# An Antibody Fv Against a DUF2158 Domain: A Study in Side-Chain Recognition

The target was the DUF2158 domain-containing protein from *Hymenobacter montanus*.

Target sequence: MTMFAVGDTVKLKSGSPVMTVAEVEGDEVVCIWFDKSQQNKQRFPAATLIKNKPRTGSSTIVPIRPPSRHSY

Starting antibody Fv, each chain numbered sequentially from its first residue: VH: QVQLQQSGAEVKKPGESLKISCEASGYKSRIVDLGWVRQMPGKGLEWMGIIVTLFDNRRYSPPFQGQVTITADRSITTAYLEWSSLKASDTAMYYCARDIVLVPNNKKTPWGQGTLVTVSS VL: DIQMTQSPDSLAVSLGERATINCESSQTLVQSFTGEDLLAWYQQKPGQPPKLLISWASNRASGVPDRFSGSGSGTSFTLTISSLQAEDVAVYYCQQFIIEPQTFGQGTRLEIK

Predicted complex (target, then binder):
């Protein structure tokens, strides 16, 4: 079951850059992040993700429009 | 599950405008990322660009930048490919397809059936 | 931009024999954080849209016969059809989806010898 909503900041439980949730589709989550100015996208099982701490205006802000809370 | 239905074939003259559509249907029919691919007669596949509908973000392959406009409706169920002034060189088959990164493992990537655009002088 | 070069441009293979199609990218297709190769293979028959065969270099898509396999990593990839069937006559394309603009190889036409 999804614990995630579009716009959440997340990372892999095994360690990762901070990512932004772009879509939630069943028990999989599409995440975006930047690496050397390239936007990356990938689908991850929800079970591999953990929510990041609340935003504080850090460099993890993705230059995208704020998504609406939760959609599937 | 998601199906992409494209608008029908078009026969146009140079200089005319055109807007073709790609409509998502089925469960979870929202279009999050939708790409457009051109195939000129007898040629290979060319990625034209993508729209990220939730962010209203559009990105184009350089040859298509300024040549076409990719849009989507507010319901995010239909995406469009639009020319303001067609050229004979725009004659091609145009496909829409969901971005492959968004397709679950071991699922098919939805492709539309294609829209043949013929532009003849 | 990443250039994708397929080889050969065309080949003819006898029924039941192995067909091998190569795809080379001008840059690595490895997504650094995940370690995955963002490379797909498609089959296209006349008058039809492309059909996904393989994603992430080696992941066979739903409904694709197990005679189709993908291998390789980094910049060099291979599609193998272990025992060619008549219905496998098509054009095959590789596609990278790591960096925009996404790009396809020029295609490889496969025919029955």
């Amino acid at each position: 079951m999804t614990m995630f909503a579009v716009g959440d900041t997340v990372k892999l439980k095994s360690g990762s850059p901070v990512m932004t949730v772009a879509e939630v589709e069943g028990d999989e989550v599409v995440c975006i992040w930047f690496d050397k100015s390239q936007q990356n996208k990938q689908r991850f099982p929800a079970a591999t993700l953990i929510k990041n701490k609340p935003r504080t205006g850090s460099s993890t802000i993705v230059p995208i429009r704020p998504p609406s809370r939760h959609s599937y | 599950q998601v199906q992409l239905q494209q608008s029908g074939a078009e026969v146009k003259k140079p200089g005319e405008s055109l807007k073709i559509s790609c409509e998502a249907s089925g469960y979870k029919s929202r279009i999050v990322d939708l790409g457009w691919v051109r195939q000129m007669p007898g040629k290979g596949l060319e990625w034209m660009g993508i729209i990220v509908t939730l962010f209203d973000n559009r990105r184009y392959s350089p040859p298509f930048q300024g040549q076409v406009t990719i849009t989507a409706d507010r319901s995010i169920t239909t995406a469009y490919l639009e020319w303001s002034s067609l050229k004979a060189s725009d004659t091609a088959m145009y496909y829409c397809a969901r971005d492959i990164v968004l397709v679950p493992n071991n699922k098919k990537t939805p492709w539309g059936q294609g829209t043949l655009v013929t532009v003849s002088s | 931009d990443i250039q994708m070069t397929q080889s050969p441009d065309s080949l003819a293979v006898s029924l039941g024999e192995r067909a091998t199609i190569n795809c080379e990218s001008s840059q690595t297709l490895v997504q650094s954080f995940t370690g995955e190769d963002l490379l797909a293979w498609y089959q296209q028959k006349p008058g039809q849209p492309p059909k996904l065969l393989i994603s992430w270099a080696s992941n066979r898509a739903s409904g694709v016969p197990d005679r189709f396999s993908g291998s390789g990593s980094g910049t060099s990839f291979t599609l193998t059809i272990s025992s060619l069937q008549a219905e496998d006559v098509a054009v095959y394309y590789c596609q990278q989806f790591i960096i925009e603009p996404q790009t396809f190889g020029q295609g490889t036409r496969l025919e029955i010898k």

Every structure and every binding effect described here was computed; none was measured.

## CDR-L1 and the target's Ser16–Pro17 loop

The first mutant carried one mutation, Glu36Asp in CDR-L1 of VL. Glu36 had formed a hydrogen bond with target Gln42. The shorter aspartate kept the negative charge, and the mutation was predicted to improve binding, so it was carried forward. The new model did not show an obvious cause. Asp36 had no lasting contact with the target, the whole pose had shifted, and VH Phe55 now lay against target Gln39. The contacts alone do not explain the gain.

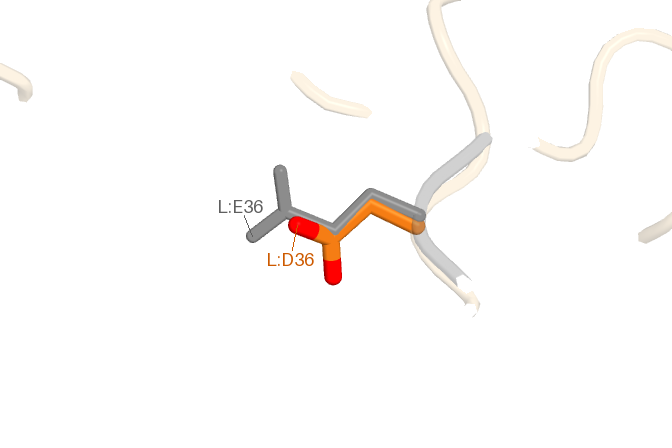
VL Glu36Asp with the old binder overlaid, the old side chain in gray and the new one in orange, and no target residue close enough to be drawn in blue. In every panel, a dashed line is a polar contact in that particular model; a bond that most other predictions lack is treated as absent in the text.

The next mutant combined VH Ser29Asp, in CDR-H1, with VL Phe33Pro, in CDR-L1. Ser29 had been hydrogen-bonded to target Glu23. Phe33 had filled a largely hydrophobic site made by target Leu12, Ser16, Pro17, Trp33 and Phe44. The pair was strongly disfavored by the calculation, and the incumbent stayed in place. No dependable placement of the mutant was obtained, so its new contacts cannot be described. One plausible factor is that Asp29 would have brought a negative charge towards the equally negative Glu23, but the two mutations were not tested apart.

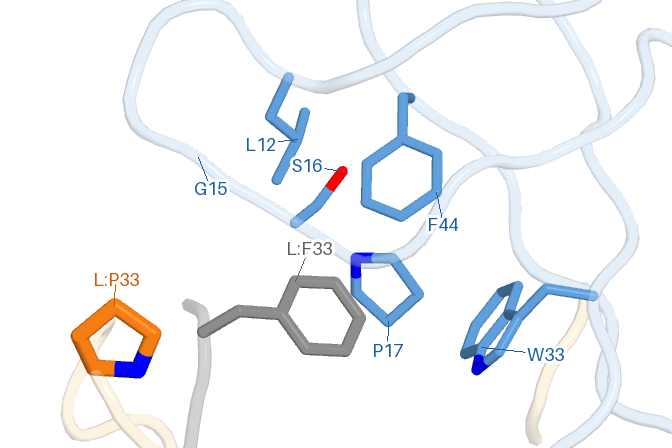
VL Phe33Pro overlaid on the earlier pose, with target Leu12, Gly15, Ser16, Pro17, Trp33 and Phe44.

## CDR-H2 and the tip of CDR-H3

Three mutations came together in the next mutant: VH Leu54Val in CDR-H2, VH Leu102Ser in CDR-H3 and VL Phe33Leu in CDR-L1. Leu54 had only grazed target Ala22. Leu102 had rested on target Val30 and Lys41, while its backbone was hydrogen-bonded to target Arg43. Phe33 still occupied the site around Leu12, Ser16, Pro17, Trp33 and Phe44.

The predicted effect was positive, and all three mutations joined the incumbent. Val54 now sat against target Val6 and Ala22. Ser102 formed hydrogen bonds with target Glu23 and Lys41 and kept the backbone bond to Arg43. Leu33 held its site but no longer reached Phe44. The pose shifted again: VH Phe55 moved from Gln39 to target Thr20 and Phe34, and VH Ser29 lost its bond to Glu23. A small polar serine probably suited the charged pair Glu23 and Lys41 better than leucine did, although the gain cannot be assigned to any one of the three.

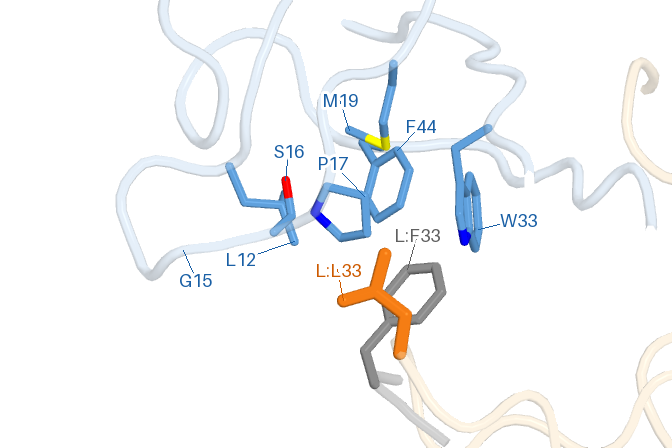
VL Phe33Leu with the old binder overlaid, beside target Leu12, Gly15, Ser16, Pro17, Met19, Trp33 and Phe44.

A further mutant paired VH Phe55Tyr with VH Ser102Leu, the latter restoring the original residue. In the incumbent, Phe55 lay against target Thr20, Ile32 and Phe34, and Ser102 held the hydrogen bonds just described. Together the mutations were predicted to impair binding, and neither was kept. Tyr55 retained only Ile32. Leu102 rested on Val30, without the bonds to Glu23, Lys41 and Arg43, and VH Arg59 drew away from target Gln39. Leucine's inability to form side-chain hydrogen bonds is a likely part of the loss, but the share due to Tyr55 is unknown.

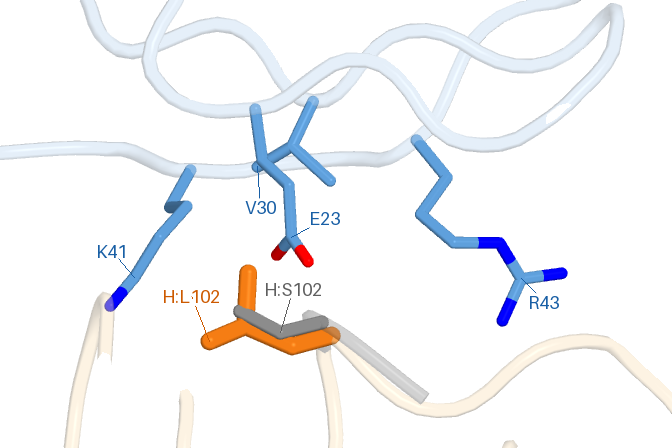
VH Ser102Leu beside target Glu23, Val30, Lys41 and Arg43.

Position 55 changed again in a mutant carrying VH Ile31Leu and VH Phe55Glu. Ile31, in CDR-H1, had no stable contact with the target, whereas Phe55 covered Thr20, Ile32 and Phe34. The calculation disfavored this pair, and the incumbent was unchanged. Leu31 was as detached as Ile31 had been. Glu55 made only slight contact with Thr20 and Ile32, and Arg59 again lost Gln39. A charged carboxylate is probably a poor match for a surface that includes Ile32 and Phe34.

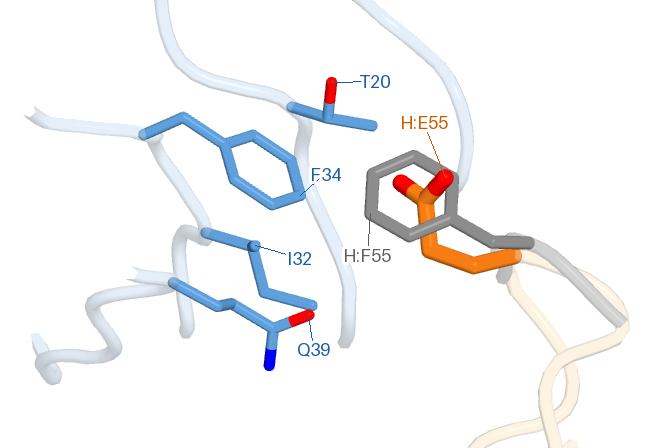
VH Phe55Glu beside target Thr20, Ile32, Phe34 and Gln39.

The next mutant brought together VH Ile31Asp, VH Ser102Asn and VL Gln31Asn. Ile31 still lacked a steady partner, and Ser102 bonded to Glu23, Lys41 and Arg43. VL Gln31 was busier: it lay against target Trp33 and formed hydrogen bonds with Gln42 and with the backbone of Lys41. The predicted effect was strongly negative, and nothing was carried forward. The model gave no trustworthy position for the mutant. Asparagine is shorter than glutamine and may not have spanned the same partners from VL position 31, but the three mutations cannot be separated.

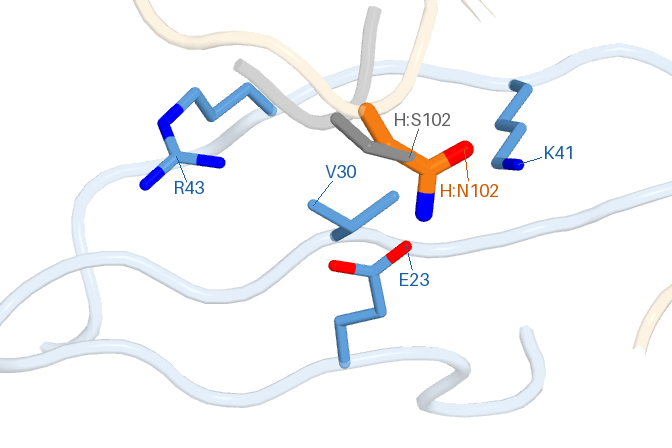
VH Ser102Asn overlaid on the earlier pose, beside target Glu23, Val30, Lys41 and Arg43.

VH Ser102Gly was then tested alone, which isolated the serine side chain and its hydrogen bonds with Glu23 and Lys41. It was predicted to impair binding, and serine was retained. Gly102 made only marginal contact with target Glu25, Val30 and Arg43. The neighboring VH Val101 gained a backbone hydrogen bond to Arg43, while Arg59 lost its contact with Gln39. The likeliest reason is simple: glycine has no side chain with which to replace the serine's bonds.

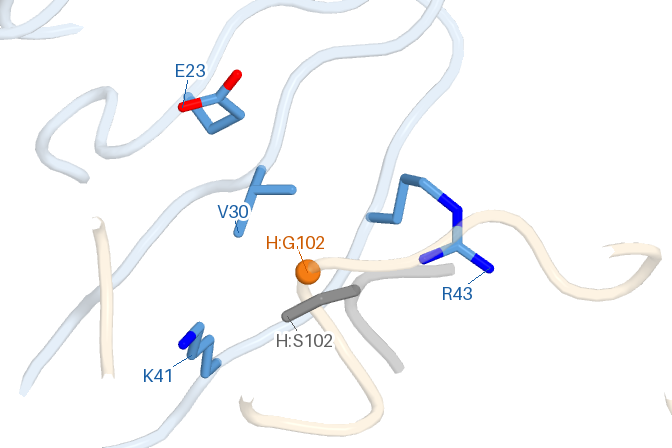
VH Ser102Gly beside target Glu23, Val30, Lys41 and Arg43.

## CDR-H1 and CDR-L1 across the strands

Another mutant combined VH Asp33Ser, in CDR-H1, with VL Leu38Met, in CDR-L1. Asp33 formed a salt bridge with target Lys41, though it also sat near the like-charged Glu23. Leu38 had little more than a passing contact with Lys41. The pair was disfavored by the calculation and was not adopted. Ser33 formed a hydrogen bond with Lys41, and Met38 settled against Gln42. The pose shifted, however: Phe55 exchanged Phe34 for Val6 and Ala22, Val54 left Ala22, and VL Gln31 lost its bond to the Lys41 backbone. Neutral serine probably could not make up for the charge pairing between aspartate and lysine.

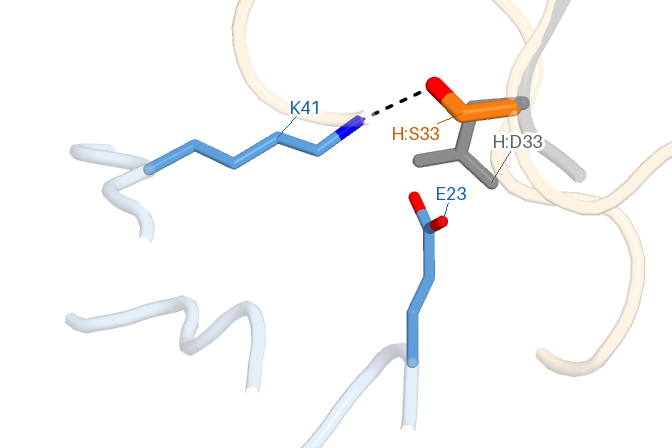
VH Asp33Ser with the old binder overlaid, beside target Glu23 and Lys41.

Three positions changed in the following mutant: VH Arg98Lys in CDR-H3, VL Leu33Gly in CDR-L1 and VL Ile99Tyr in CDR-L3. Arg98 had formed a salt bridge with target Glu23, Leu33 had filled the site around Leu12, Ser16, Pro17 and Trp33, and Ile99 had rested on target Gln38. Binding was predicted to be severely impaired, and the incumbent remained. The mutant's pose was too uncertain to yield new contacts. Glycine would have left the hydrophobic site without a side chain, a plausible contributor, but the roles of Lys98 and Tyr99 remain unresolved.

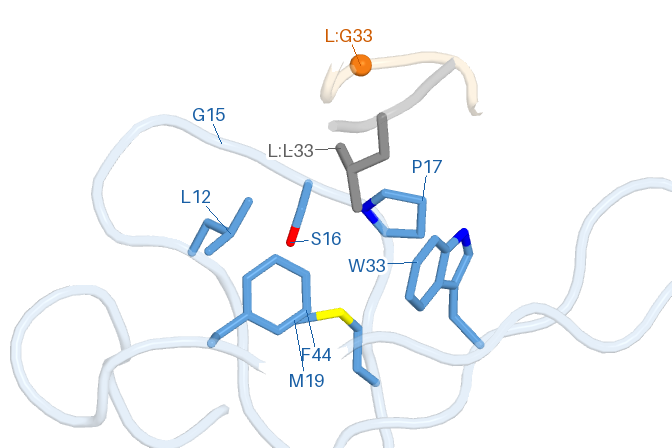
VL Leu33Gly overlaid on the earlier pose, beside target Leu12, Gly15, Ser16, Pro17, Met19, Trp33 and Phe44.

The next combination was VH Arg30Met, VH Ile31Thr and VL Leu33Phe, the last restoring the starting residue. Arg30 had brushed target Val24, Ile31 had no steady contact, and Leu33 occupied its usual site. The predicted effect was again strongly negative, and none of the three was kept. With no firm pose, the contacts offer no explanation. Phenylalanine had filled this site in the starting design, so the result cannot be read as a verdict on Phe33 by itself.

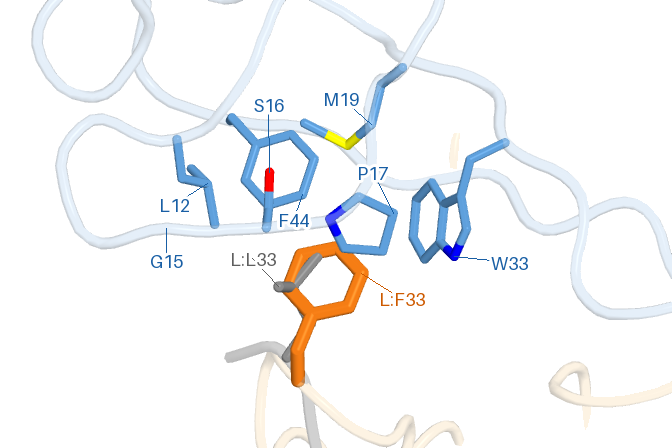
VL Leu33Phe beside target Leu12, Gly15, Ser16, Pro17, Met19, Trp33 and Phe44.

## CDR-H3 around Lys41

The next mutant held VH Val32Ile in CDR-H1, VH Asp99Tyr in CDR-H3 and VL Asp36Gly in CDR-L1. Val32 touched target Glu23 lightly. Asp99 formed a salt bridge with Lys41, and Asp36, by now, was hydrogen-bonded to Gln42. The calculation strongly disfavored the combination, so all three original residues stayed. Ile32 behaved much like valine. Tyr99 lay against Lys41 but had no charge to pair with it, Gly36 lost Gln42, and Arg59 lost Gln39. Removing the negative charge at position 99 is a reasonable suspect, though not an isolated one.

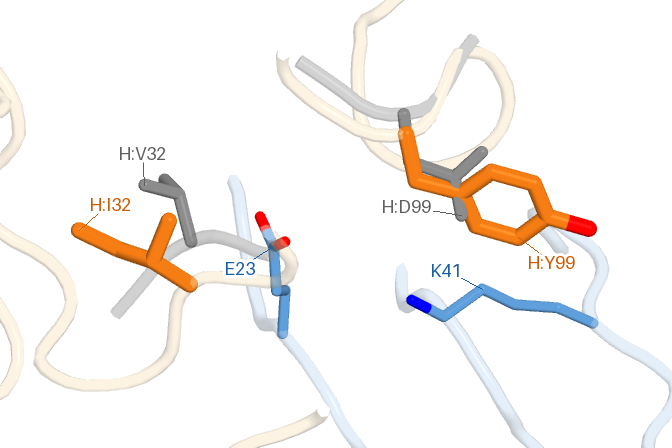
VH Asp99Tyr and Val32Ile beside target Glu23 and Lys41.

VH Val101Lys was a single mutation in CDR-H3. Val101 had rested against target Lys41 and Gln42. Lysine at this position was predicted to impair binding severely, and valine was kept. No reliable arrangement emerged for Lys101. Repulsion between its positive charge and that of Lys41 is the likely difficulty.

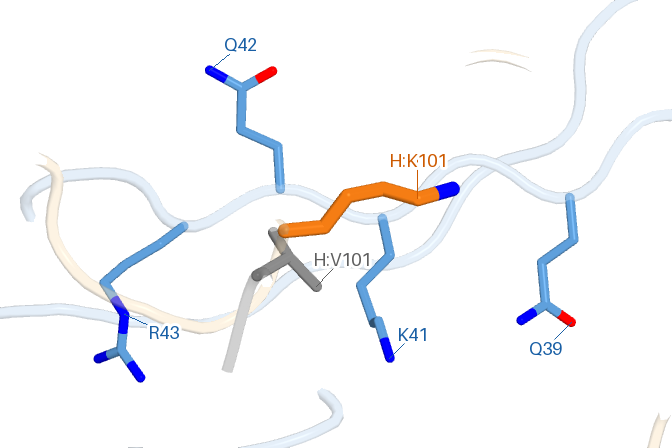
VH Val101Lys beside target Gln39, Lys41, Gln42 and Arg43.

The same valine, with the same two neighbors, was then replaced by a neutral polar residue in the single mutant VH Val101Gln. This too had a strongly negative predicted effect, and the incumbent did not change. Gln101 formed a hydrogen bond with the Lys41 backbone and stayed against that residue, but the contact with Gln42 was gone. Elsewhere, VL Gln31 exchanged its bond to the Lys41 backbone for one to target Asn40, and Arg59 lost Gln39. The longer, polar side chain probably fitted less well than compact, apolar valine, and its new hydrogen bond did not compensate.

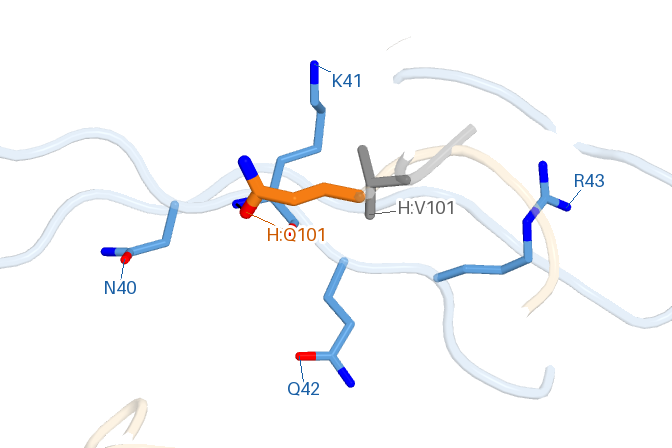
VH Val101Gln beside target Asn40, Lys41, Gln42 and Arg43.

At the adjacent position, VH Ser102Arg was tested alone against the serine that bonded to Glu23, Lys41 and Arg43. It was strongly disfavored by the calculation and was set aside. Yet Arg102 formed salt bridges with Glu23 and Glu25 and kept the backbone bond to Arg43. The cost appeared in CDR-H2, where Val54 lost both Val6 and Ala22. Arginine's bulk may have disturbed the surrounding fit by more than its new charge pairs repaid.

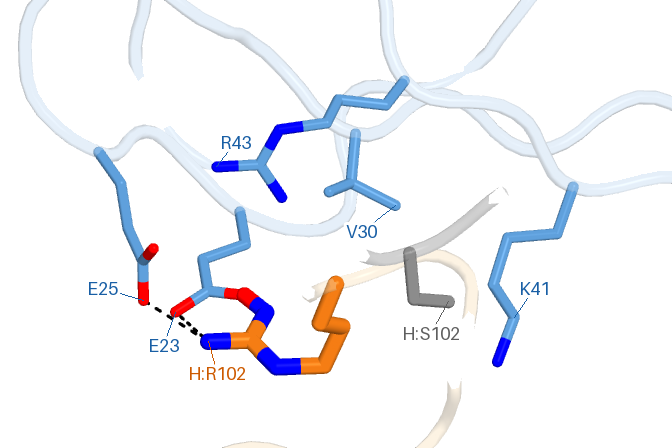
VH Ser102Arg beside target Glu23, Glu25, Val30, Lys41 and Arg43.

Both neighbors then changed together, as VH Val101Ile and VH Ser102Pro. Val101 still lay on Lys41 and Gln42, and Ser102 still held its hydrogen bonds. The double mutant was predicted to impair binding, and the incumbent survived. Ile101 rested on Gln39 and Lys41 and gained a backbone hydrogen bond to Lys41, while Pro102 made only faint contact with Lys41. In the shifted pose, VH Arg30 gained a salt bridge with Glu23, but Val54 again lost Val6 and Ala22. Proline's lack of a polar side chain probably contributed; the effect of Ile101 alone is unknown.

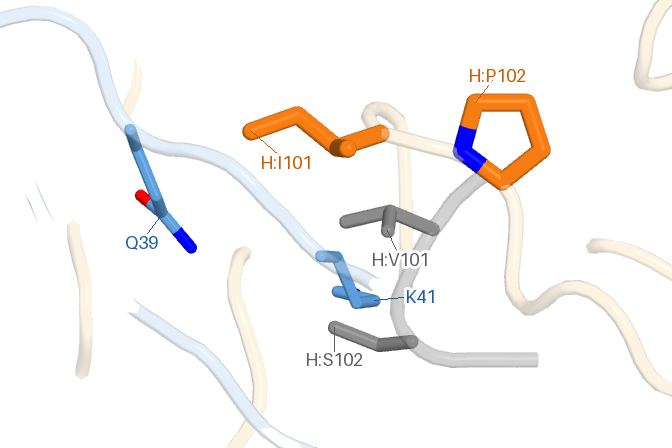
VH Val101Ile and Ser102Pro with the old binder overlaid, beside target Gln39 and Lys41.

## The far end of CDR-H3, with CDR-L3

The next mutant joined VH Pro104Arg, in CDR-H3, to VL Glu100Ser, in CDR-L3. Pro104 had lain against target Glu25 and Arg43, and Glu100 had only skimmed target Gln39. Binding was predicted to improve, and both mutations were carried forward. Arg104 formed salt bridges with target Asp27 and Glu28 and also lay along Glu25, although it remained near the like-charged Arg43. Ser100 had no steady contact, and VL Trp56 gained a hydrogen bond to Gln42. Arginine's positive charge suits this acidic stretch and probably helped, but Ser100 was never tested separately.

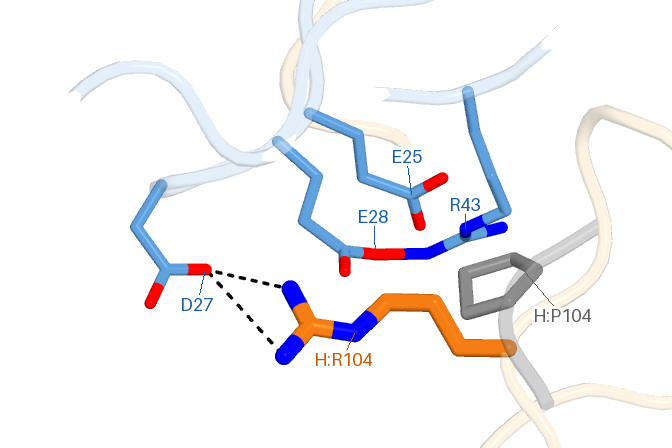
VH Pro104Arg beside target Glu25, Asp27, Glu28 and Arg43.

## The final complex

That mutant was the overall best. It carried VH Leu54Val, Leu102Ser and Pro104Arg with VL Phe33Leu, Glu36Asp and Glu100Ser, and was predicted to bind far better than the starting design. Confidence in its modelled interface was moderate.

Final antibody Fv: VH: QVQLQQSGAEVKKPGESLKISCEASGYKSRIVDLGWVRQMPGKGLEWMGIIVTVFDNRRYSPPFQGQVTITADRSITTAYLEWSSLKASDTAMYYCARDIVSVRNNKKTPWGQGTLVTVSS VL: DIQMTQSPDSLAVSLGERATINCESSQTLVQSLTGDDLLAWYQQKPGQPPKLLISWASNRASGVPDRFSGSGSGTSFTLTISSLQAEDVAVYYCQQFIISPQTFGQGTRLEIK

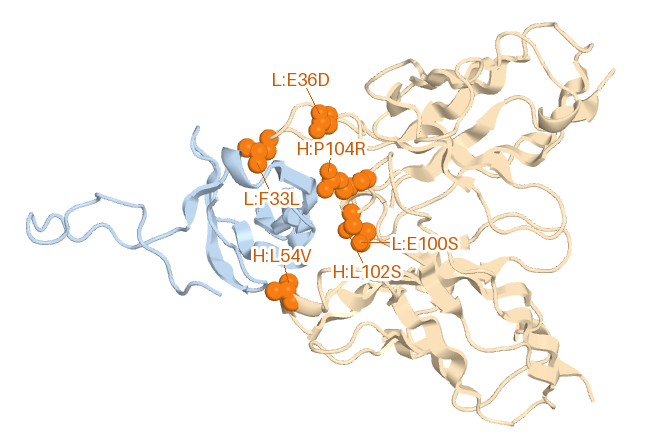
The whole final complex, with the target in pale blue, the binder in pale orange and the side chains that differ from the start as orange spheres.

## What this target wants from a binder

The predictions favored charge matched to charge. Target Lys41 sat at the center, held by VH Asp33 and Asp99. Mutants without either aspartate fared worse, though always alongside other changes. Target Glu23 was paired with VH Arg98, and the acidic group Glu25, Asp27 and Glu28 appeared to welcome arginine at VH position 104.

Beside Lys41, VH position 101 called for a compact, apolar side chain. Lysine and glutamine each failed there as single mutations. VH position 102 favored serine, small and able to form hydrogen bonds: glycine and arginine were each predicted to be worse alone, and leucine, asparagine and proline were worse in company. Extra salt bridges at this position were no guarantee of a gain.

The apolar contacts needed filling. VH Phe55 covered Thr20, Ile32 and Phe34, and mutants with tyrosine or glutamate there did worse. VH Val54 met Val6 and Ala22. VL position 33 faced Leu12, Ser16, Pro17 and Trp33, where leucine belonged to the best design; glycine and proline appeared only in failed combinations, and the standing of phenylalanine is unsettled.

Around target Gln42, the predictions favored keeping VL Gln31 and Trp56, with aspartate preferred to glutamate at VL position 36. What to avoid, on this evidence, is positive charge against Lys41, bulk at VH position 102, and lost side chains where the target offers a hydrophobic surface.